Researcher: The target is alanine dehydrogenase: MRIGVPREVKPWEARVALVPHAVAVLVHEGHEVFLEAGAGHGSGFRDEEYAAHGAHIVPDASALFRAAQLIVKVKEPVGEEWGRLRADHILFSYLHLAANRPLTEALQRIGLVAVAFETVVQDGLLPLLAPMSDIAGRLAIQIGAQLLQARSGGRGILLGGLPGTERGHVVVIGAGEAGGNAVRVAASLGARVTVFDKLRARQSAMMAVGPNVTALPAYEETVAAAVREADLLIGAVLVAGARAPHVVTRPMVRAMQRGAVIVDIAIDQGGCVETMHATDYGAPTYIEEGVVHFGVTNMPGAVPRTASQALSAVLLPYVQILATHGVDDPRLAGGVNVRGGRITHEAVAAAMMS

The starting minibinder is: MSSLSSADAAAFLEALRRWLQGSGEEELDEALRRLAEEARRAGLNATDFLRVAFQAWWRGGVQDDEDDERRFIKRALSIWDRVFRR

This is the structural model for those sequences.
Amino acid sequence: MRIGVPREVKPWEARVALVPHAVAVLVHEGHEVFLEAGAGHGSGFRDEEYAAHGAHIVPDASALFRAAQLIVKVKEPVGEEWGRLRADHILFSYLHLAANRPLTEALQRIGLVAVAFETVVQDGLLPLLAPMSDIAGRLAIQIGAQLLQARSGGRGILLGGLPGTERGHVVVIGAGEAGGNAVRVAASLGARVTVFDKLRARQSAMMAVGPNVTALPAYEETVAAAVREADLLIGAVLVAGARAPHVVTRPMVRAMQRGAVIVDIAIDQGGCVETMHATDYGAPTYIEEGVVHFGVTNMPGAVPRTASQALSAVLLPYVQILATHGVDDPRLAGGVNVRGGRITHEAVAAAMMS
Amino acid sequence: MSSLSSADAAAFLEALRRWLQGSGEEELDEALRRLAEEARRAGLNATDFLRVAFQAWWRGGVQDDEDDERRFIKRALSIWDRVFRR
Repeated sequence: MRIGVPREVKPWEARVALVPHAVAVLVHEGHEVFLEAGAGHGSGFRDEEYAAHGAHIVPDASALFRAAQLIVKVKEPVGEEWGRLRADHILFSYLHLAANRPLTEALQRIGLVAVAFETVVQDGLLPLLAPMSDIAGRLAIQIGAQLLQARSGGRGILLGGLPGTERGHVVVIGAGEAGGNAVRVAASLGARVTVFDKLRARQSAMMAVGPNVTALPAYEETVAAAVREADLLIGAVLVAGARAPHVVTRPMVRAMQRGAVIVDIAIDQGGCVETMHATDYGAPTYIEEGVVHFGVTNMPGAVPRTASQALSAVLLPYVQILATHGVDDPRLAGGVNVRGGRITHEAVAAAMMS
Repeated sequence: MSSLSSADAAAFLEALRRWLQGSGEEELDEALRRLAEEARRAGLNATDFLRVAFQAWWRGGVQDDEDDERRFIKRALSIWDRVFRR
């Protein structure tokens, strides 16, 4: 199959869908891989590196979309990209069509097959979303540790402490992919960790991480008690396709210690901390109720080399299935959102009816 | 305080089982009070108290009933608050 990896055109998007190693695998299997010149530059992968792994470097987006049957992108098509798509294309990317009526209608008019990373299901899980949640969880602890420094407005606490000092207390709300990885990083730094989840299996799994981890059921009363004690609070309640609930309320934040830090990973879904609003890297933090708030959206985008490597690794098996077996393979279950002018995913169809 | 003593653990579990059957309320409150007072003497906080109380709940073999679990935790926190207000 002819597989195309275009350069991402959304502002601030520095990731690439397939890294050079993934290209080598596809080329070895007899596929042709086309790369738009510069597509890997934001992640530190040079065109020469792709060419050495067997990619055909093409000069621009028009050449890329003409050559490819399967378009593999990170973000949804925008602007001029709509005009480059054809009915005979298969598009594979993050799409978020339920929240994007104009794009959904455009893909229907084009008549292509649109396969969304975020709706591919395997064993009840979302394998093409998991790496981004993992990165966000790990990165949240690095960011929180930095913000606890006194110059950042923090309490002046070293999370792991040292002999003769207290340990910092990290409270994690949610023990899914993001929260669980935040727990692991915080625990390995030697912090005192309290983590909340509704699911007993997740509570048990978190207890196995280390002796410095306490897992509790997520009730208002238990959350309030822990939040009061937190030096660093991680919001990690993520609900597929929905807004995050406000698990941490303003009264709870008001009861926090002065100079405590909140990093809300759920901000991309509206945030699970009531006092949190979206920020950007131009002004990443603000102080409210005496507490440092970090609400920067799309945290994995801050580490594009790692994010591209992680995405490409989980994506490669699905690109292989799609390129070899086609869109109807059961391992792509739930992935197709638009086909032949029709919406084929229930959640997207429901959103277009409202 | 990482866990209850062997004797305290046995008494606590028996009180918990009776409480789930609709009795043993005074015995459960006394066990929780002793735990909270031990935590106060050790300079520990509410999450340490909750950790030990919830470990006992978990080890008691009780079914995954959110209403009973929340009732237990609310009772434990109420007793914790009374011990520290005194």

Modeller: All structures and binding effects here come from prediction, not from laboratory measurement.

Researcher: What does the binder mutation K74V do in the first trial?

Modeller: It is predicted to improve binding. Lys74, on binder helix 4, rests against the target's Glu221 without forming a salt bridge, and valine keeps that contact. A compact side chain may fill the spot at less cost than a long, flexible one. Although binder Asn45 loses its hydrogen bond to target Arg192, and binder Ile73 its contact with target Tyr219, this design becomes the incumbent.

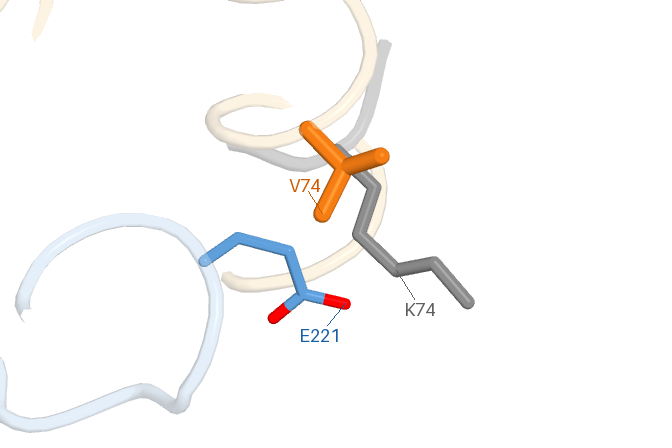
K74V beside target Glu221, with the old side chain gray, the new one orange and target residues blue. Only one of the repeated predictions is pictured each time, with dashes for its possible hydrogen bonds; the description keeps to bonds found in a majority of the models.

Researcher: What about W57Y, on helix 3?

Modeller: Predicted binding is essentially unchanged. Neither aromatic ring makes lasting contact with the target, which probably explains the indifference. Binder Ile73 regains target Tyr219, but the incumbent stays.

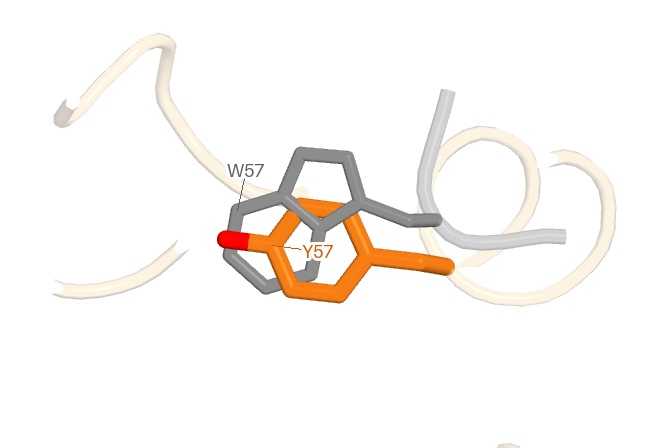
W57Y, with no target residue near enough to draw.

Researcher: And T47Q, on the same helix?

Modeller: That is predicted to impair binding. The binder's Thr47 sits against target His169, Ala226 and Glu229, hydrogen-bonding to Glu229 through both side chain and backbone. Glutamine reaches target Thr194 but loses threonine's hydrogen bonds, and binder Asn45 and Ala46 also let go of Glu229. The longer side chain seems to unseat this end of the helix, so Thr47 is kept.

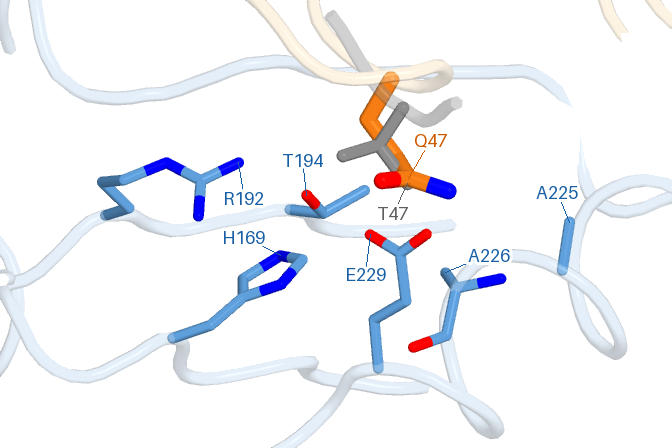
T47Q among target His169, Arg192, Thr194, Ala226 and Glu229.

Researcher: How do A46V, V62P and R70H fare together?

Modeller: The variant is expected to bind about as well as the incumbent, which remains. Binder Val46 adds contact with target Ala225 and Glu229, while its neighbour Thr47 loses hold of Glu229. Loop position 62 has no stable target contact either way. On helix 4, His70 replaces arginine's salt bridge to target Glu221 with a hydrogen bond and close contact. Gains and losses may cancel.

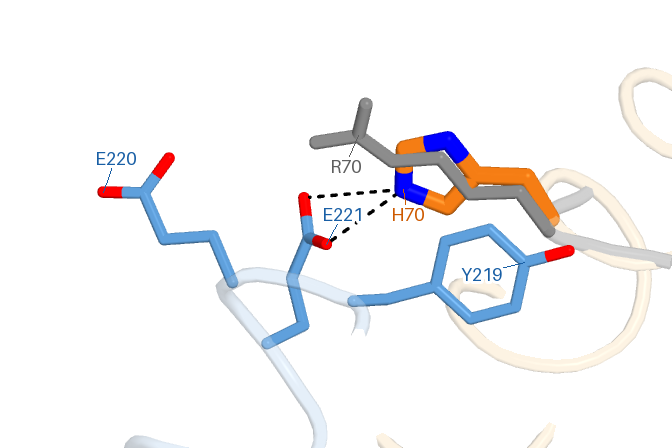
R70H near target Tyr219, Glu220 and Glu221.

Researcher: What happens with E66D?

Modeller: Predicted binding holds level, so the mutation is not kept. Binder Glu66 lies against Tyr219 in a target loop, whereas the shorter aspartate meets it through a backbone hydrogen bond. Side-chain length appears to matter little here.

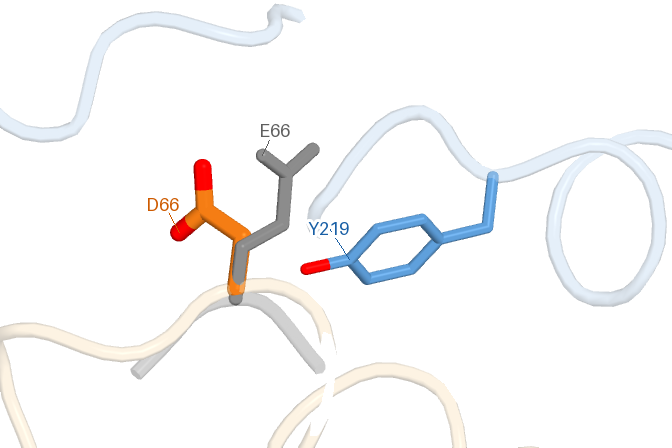
E66D beside target Tyr219.

Researcher: And the trial combining E25A, R51K and R70H?

Modeller: Predicted binding is about the same, and the incumbent stands. Binder position 25, on helix 2, has no persistent target contact. Lys51 leans on the target's strand residue Thr214 as arginine does, and His70 again hydrogen-bonds to target Glu221. The salt bridge from position 70 looks dispensable.

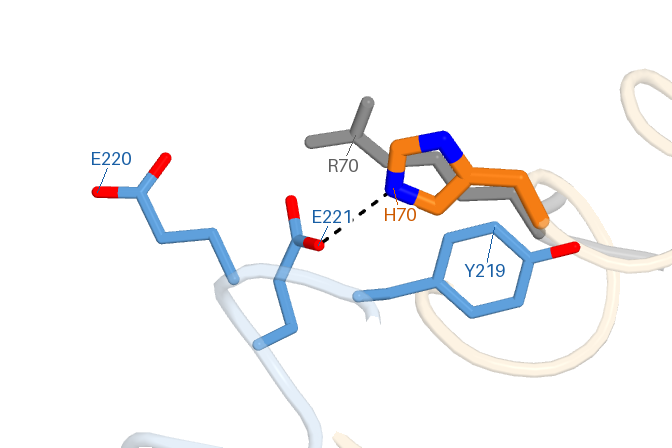
R70H with target Tyr219, Glu220 and Glu221.

Researcher: What comes of E66Q, R70Y and I73M, all on helix 4?

Modeller: They leave predicted binding roughly unchanged and are not adopted. Binder Gln66 and Tyr70 both contact target Tyr219, and Tyr70 also hydrogen-bonds to target Glu221. Binder Met73 only grazes the target from Leu216 to Thr222, where isoleucine rests on Thr222. This part of the helix seems to accept varied side chains.

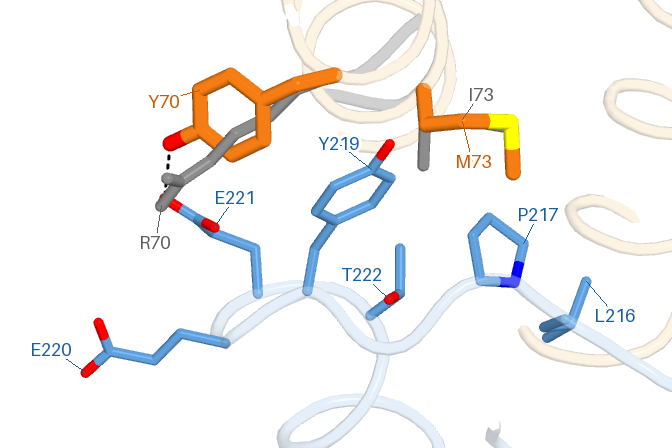
R70Y and I73M near target Leu216, Pro217, Tyr219, Glu221 and Thr222.

Researcher: What does E69H do?

Modeller: Predicted binding is sharply reduced, and the binder can no longer be placed reliably. Its Glu69 forms a salt bridge with target Arg200, hydrogen-bonds to Tyr219 and lies against Pro217. Histidine lacks the negative charge and has a different shape, so it probably cannot reproduce that arrangement. Glu69 stays.

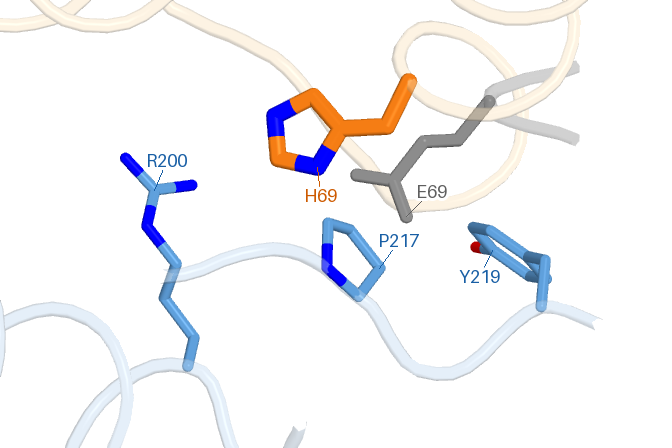
E69H among target Arg200, Pro217 and Tyr219.

Researcher: How about N45R, G60A and R70H?

Modeller: This is expected to be a stronger binder, and it becomes the incumbent. In the binder's loop, Asn45 touches only target Glu229. Arginine also reaches Glu166 for a salt bridge and His169 for a hydrogen bond, despite approaching the target's positive Arg192. Binder Ala60 has no steady target contact, though alanine generally suits helices better than glycine. His70 hydrogen-bonds to target Glu221 as before. Arg45 is a plausible contributor, but no variant isolates it.

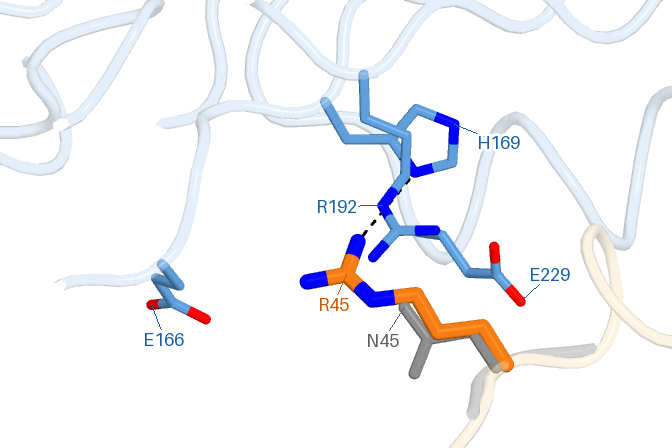
N45R among target Glu166, His169, Arg192 and Glu229.

Researcher: What about R45K, E66D and E69D?

Modeller: Together they are predicted to impair binding and are dropped. Binder Lys45 keeps the charge but loses arginine's bonds to target Glu166 and His169. Binder Asp69 still pairs with target Arg200, yet gives up the Pro217 contact and the hydrogen bond to Tyr219. Since E66D alone makes little difference earlier, I suspect the other mutations: charge may not suffice without the proper reach and shape.

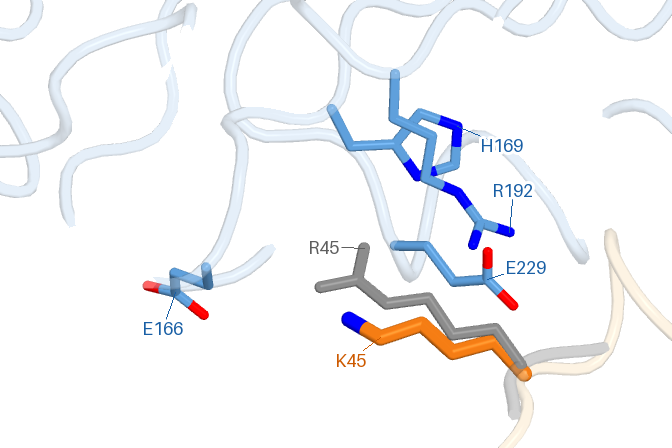
R45K with target Glu166, His169, Arg192 and Glu229.

Researcher: And T47H, L50T and E69Y?

Modeller: Predicted binding falls steeply, with no dependable docked arrangement, so the incumbent remains. Rings replace binder Thr47 and Glu69, which hydrogen-bond to target Glu229 and Tyr219 respectively. Small, polar threonine replaces binder Leu50, which covers target Leu216 and Thr222. Any of these could be responsible.

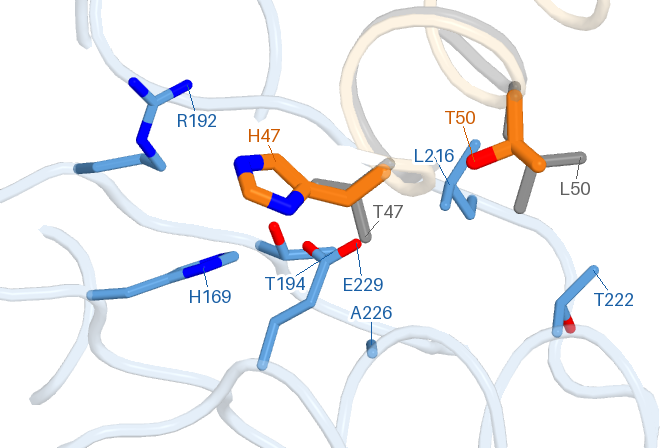
T47H and L50T, overlaid on the incumbent's pose, near target His169, Leu216, Thr222 and Glu229.

Researcher: What is the effect of A46S, L50V and R51T?

Modeller: The result is expected to be a much weaker binder and is set aside. Binder Ser46 adds a hydrogen bond to target Glu229, and Thr51 still touches target Thr214, but Val50 no longer reaches target Thr222. Binder Thr47 also loses target His169, and binder Glu69 loses Pro217. Smaller side chains may leave the interface underfilled, though the contacts do not fully explain so large a drop.

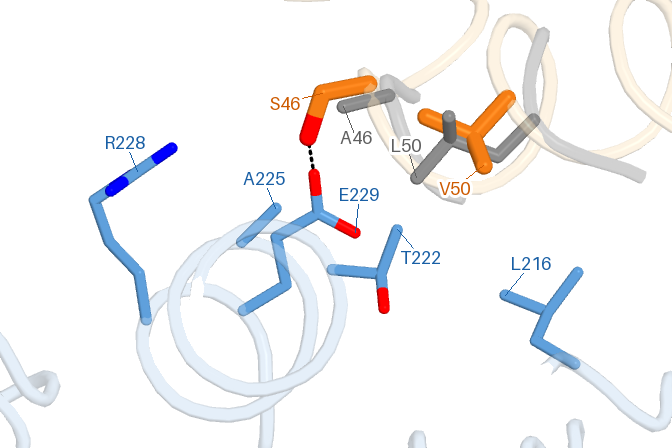
L50V and A46S near target Leu216, Thr222, Ala225 and Glu229.

Researcher: What does I73A do?

Modeller: It is predicted to improve binding and becomes the incumbent. Binder Ile73 presses on target Tyr219 and Thr222, which alanine merely brushes. On helix 3, binder Trp58 gains target Pro217 while Phe54 loses target Leu216. Removing bulk may let the helices settle more favorably, but the contacts alone do not account for the gain.

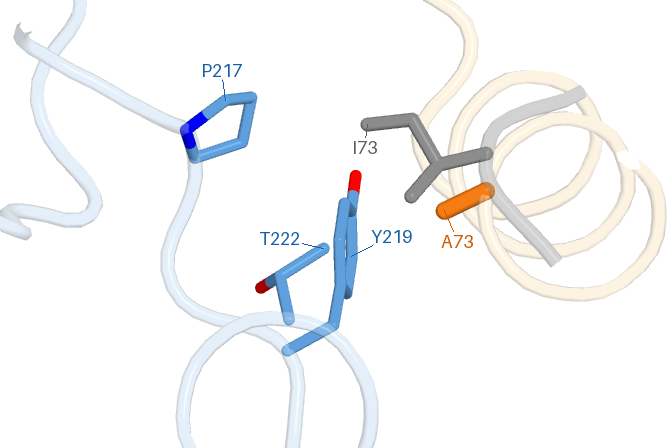
I73A beside target Pro217, Tyr219 and Thr222.

Researcher: And T47I, E69K and L77E?

Modeller: Predicted binding is greatly reduced, and no trustworthy placement emerges, so none is kept. Binder Ile47 lacks the hydroxyl that bonds to target Glu229. Lys69 brings positive charge near target Arg200, and Glu77 puts an acid where leucine contacts target Glu221 and Thr222. Each is a plausible cause.

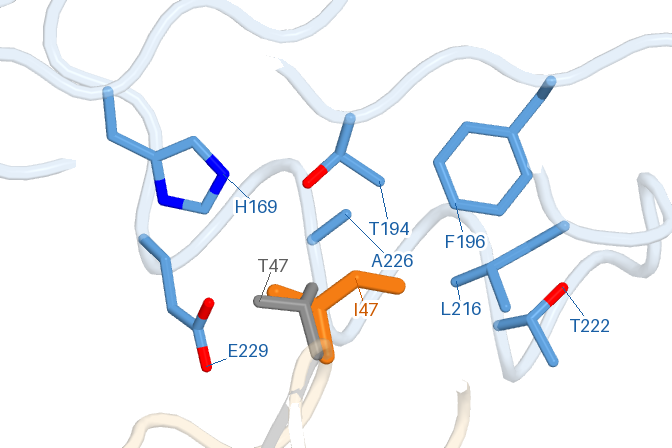
T47I, overlaid on the incumbent's pose, near target His169, Thr194, Ala226 and Glu229.

Researcher: Which design is best overall?

Modeller: The one carrying N45R, G60A, R70H, I73A and K74V. It is expected to be a far stronger binder than the start, and its modelled interface is confident: MSSLSSADAAAFLEALRRWLQGSGEEELDEALRRLAEEARRAGLRATDFLRVAFQAWWRAGVQDDEDDEHRFAVRALSIWDRVFRR

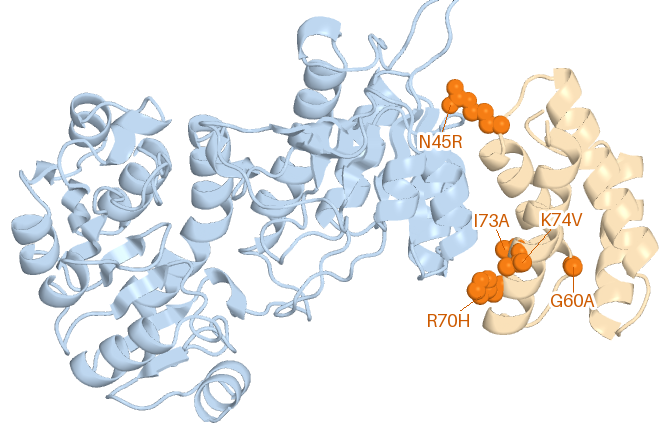
The final complex, with the target pale blue, the binder pale orange and the changed side chains as orange spheres.

Researcher: What does this target want from a binder?

Modeller: Around helix 3, the predictions favor Thr47 hydrogen-bonded to target Glu229, a full-sized hydrophobic Leu50 over target Leu216 and Thr222, and probably arginine at 45 reaching target His169. Binder Asp48 pairs with target Arg192, and Phe54 and Trp58 cover target Pro217, though none of these is varied.

On helix 4, they favor glutamate at 69, seemingly for its fit against target Pro217 and Tyr219 as well as its charge, since its Arg200 salt bridge is absent from the final model. Small nonpolar residues suit 73 and 74, Leu77 stays against target Glu221 and Thr222, and 66 and 70 tolerate variety. The predictions argue against replacing Thr47 or Glu69 and, less certainly because those mutations come in groups, against shrinking Leu50 or placing an acid at 77.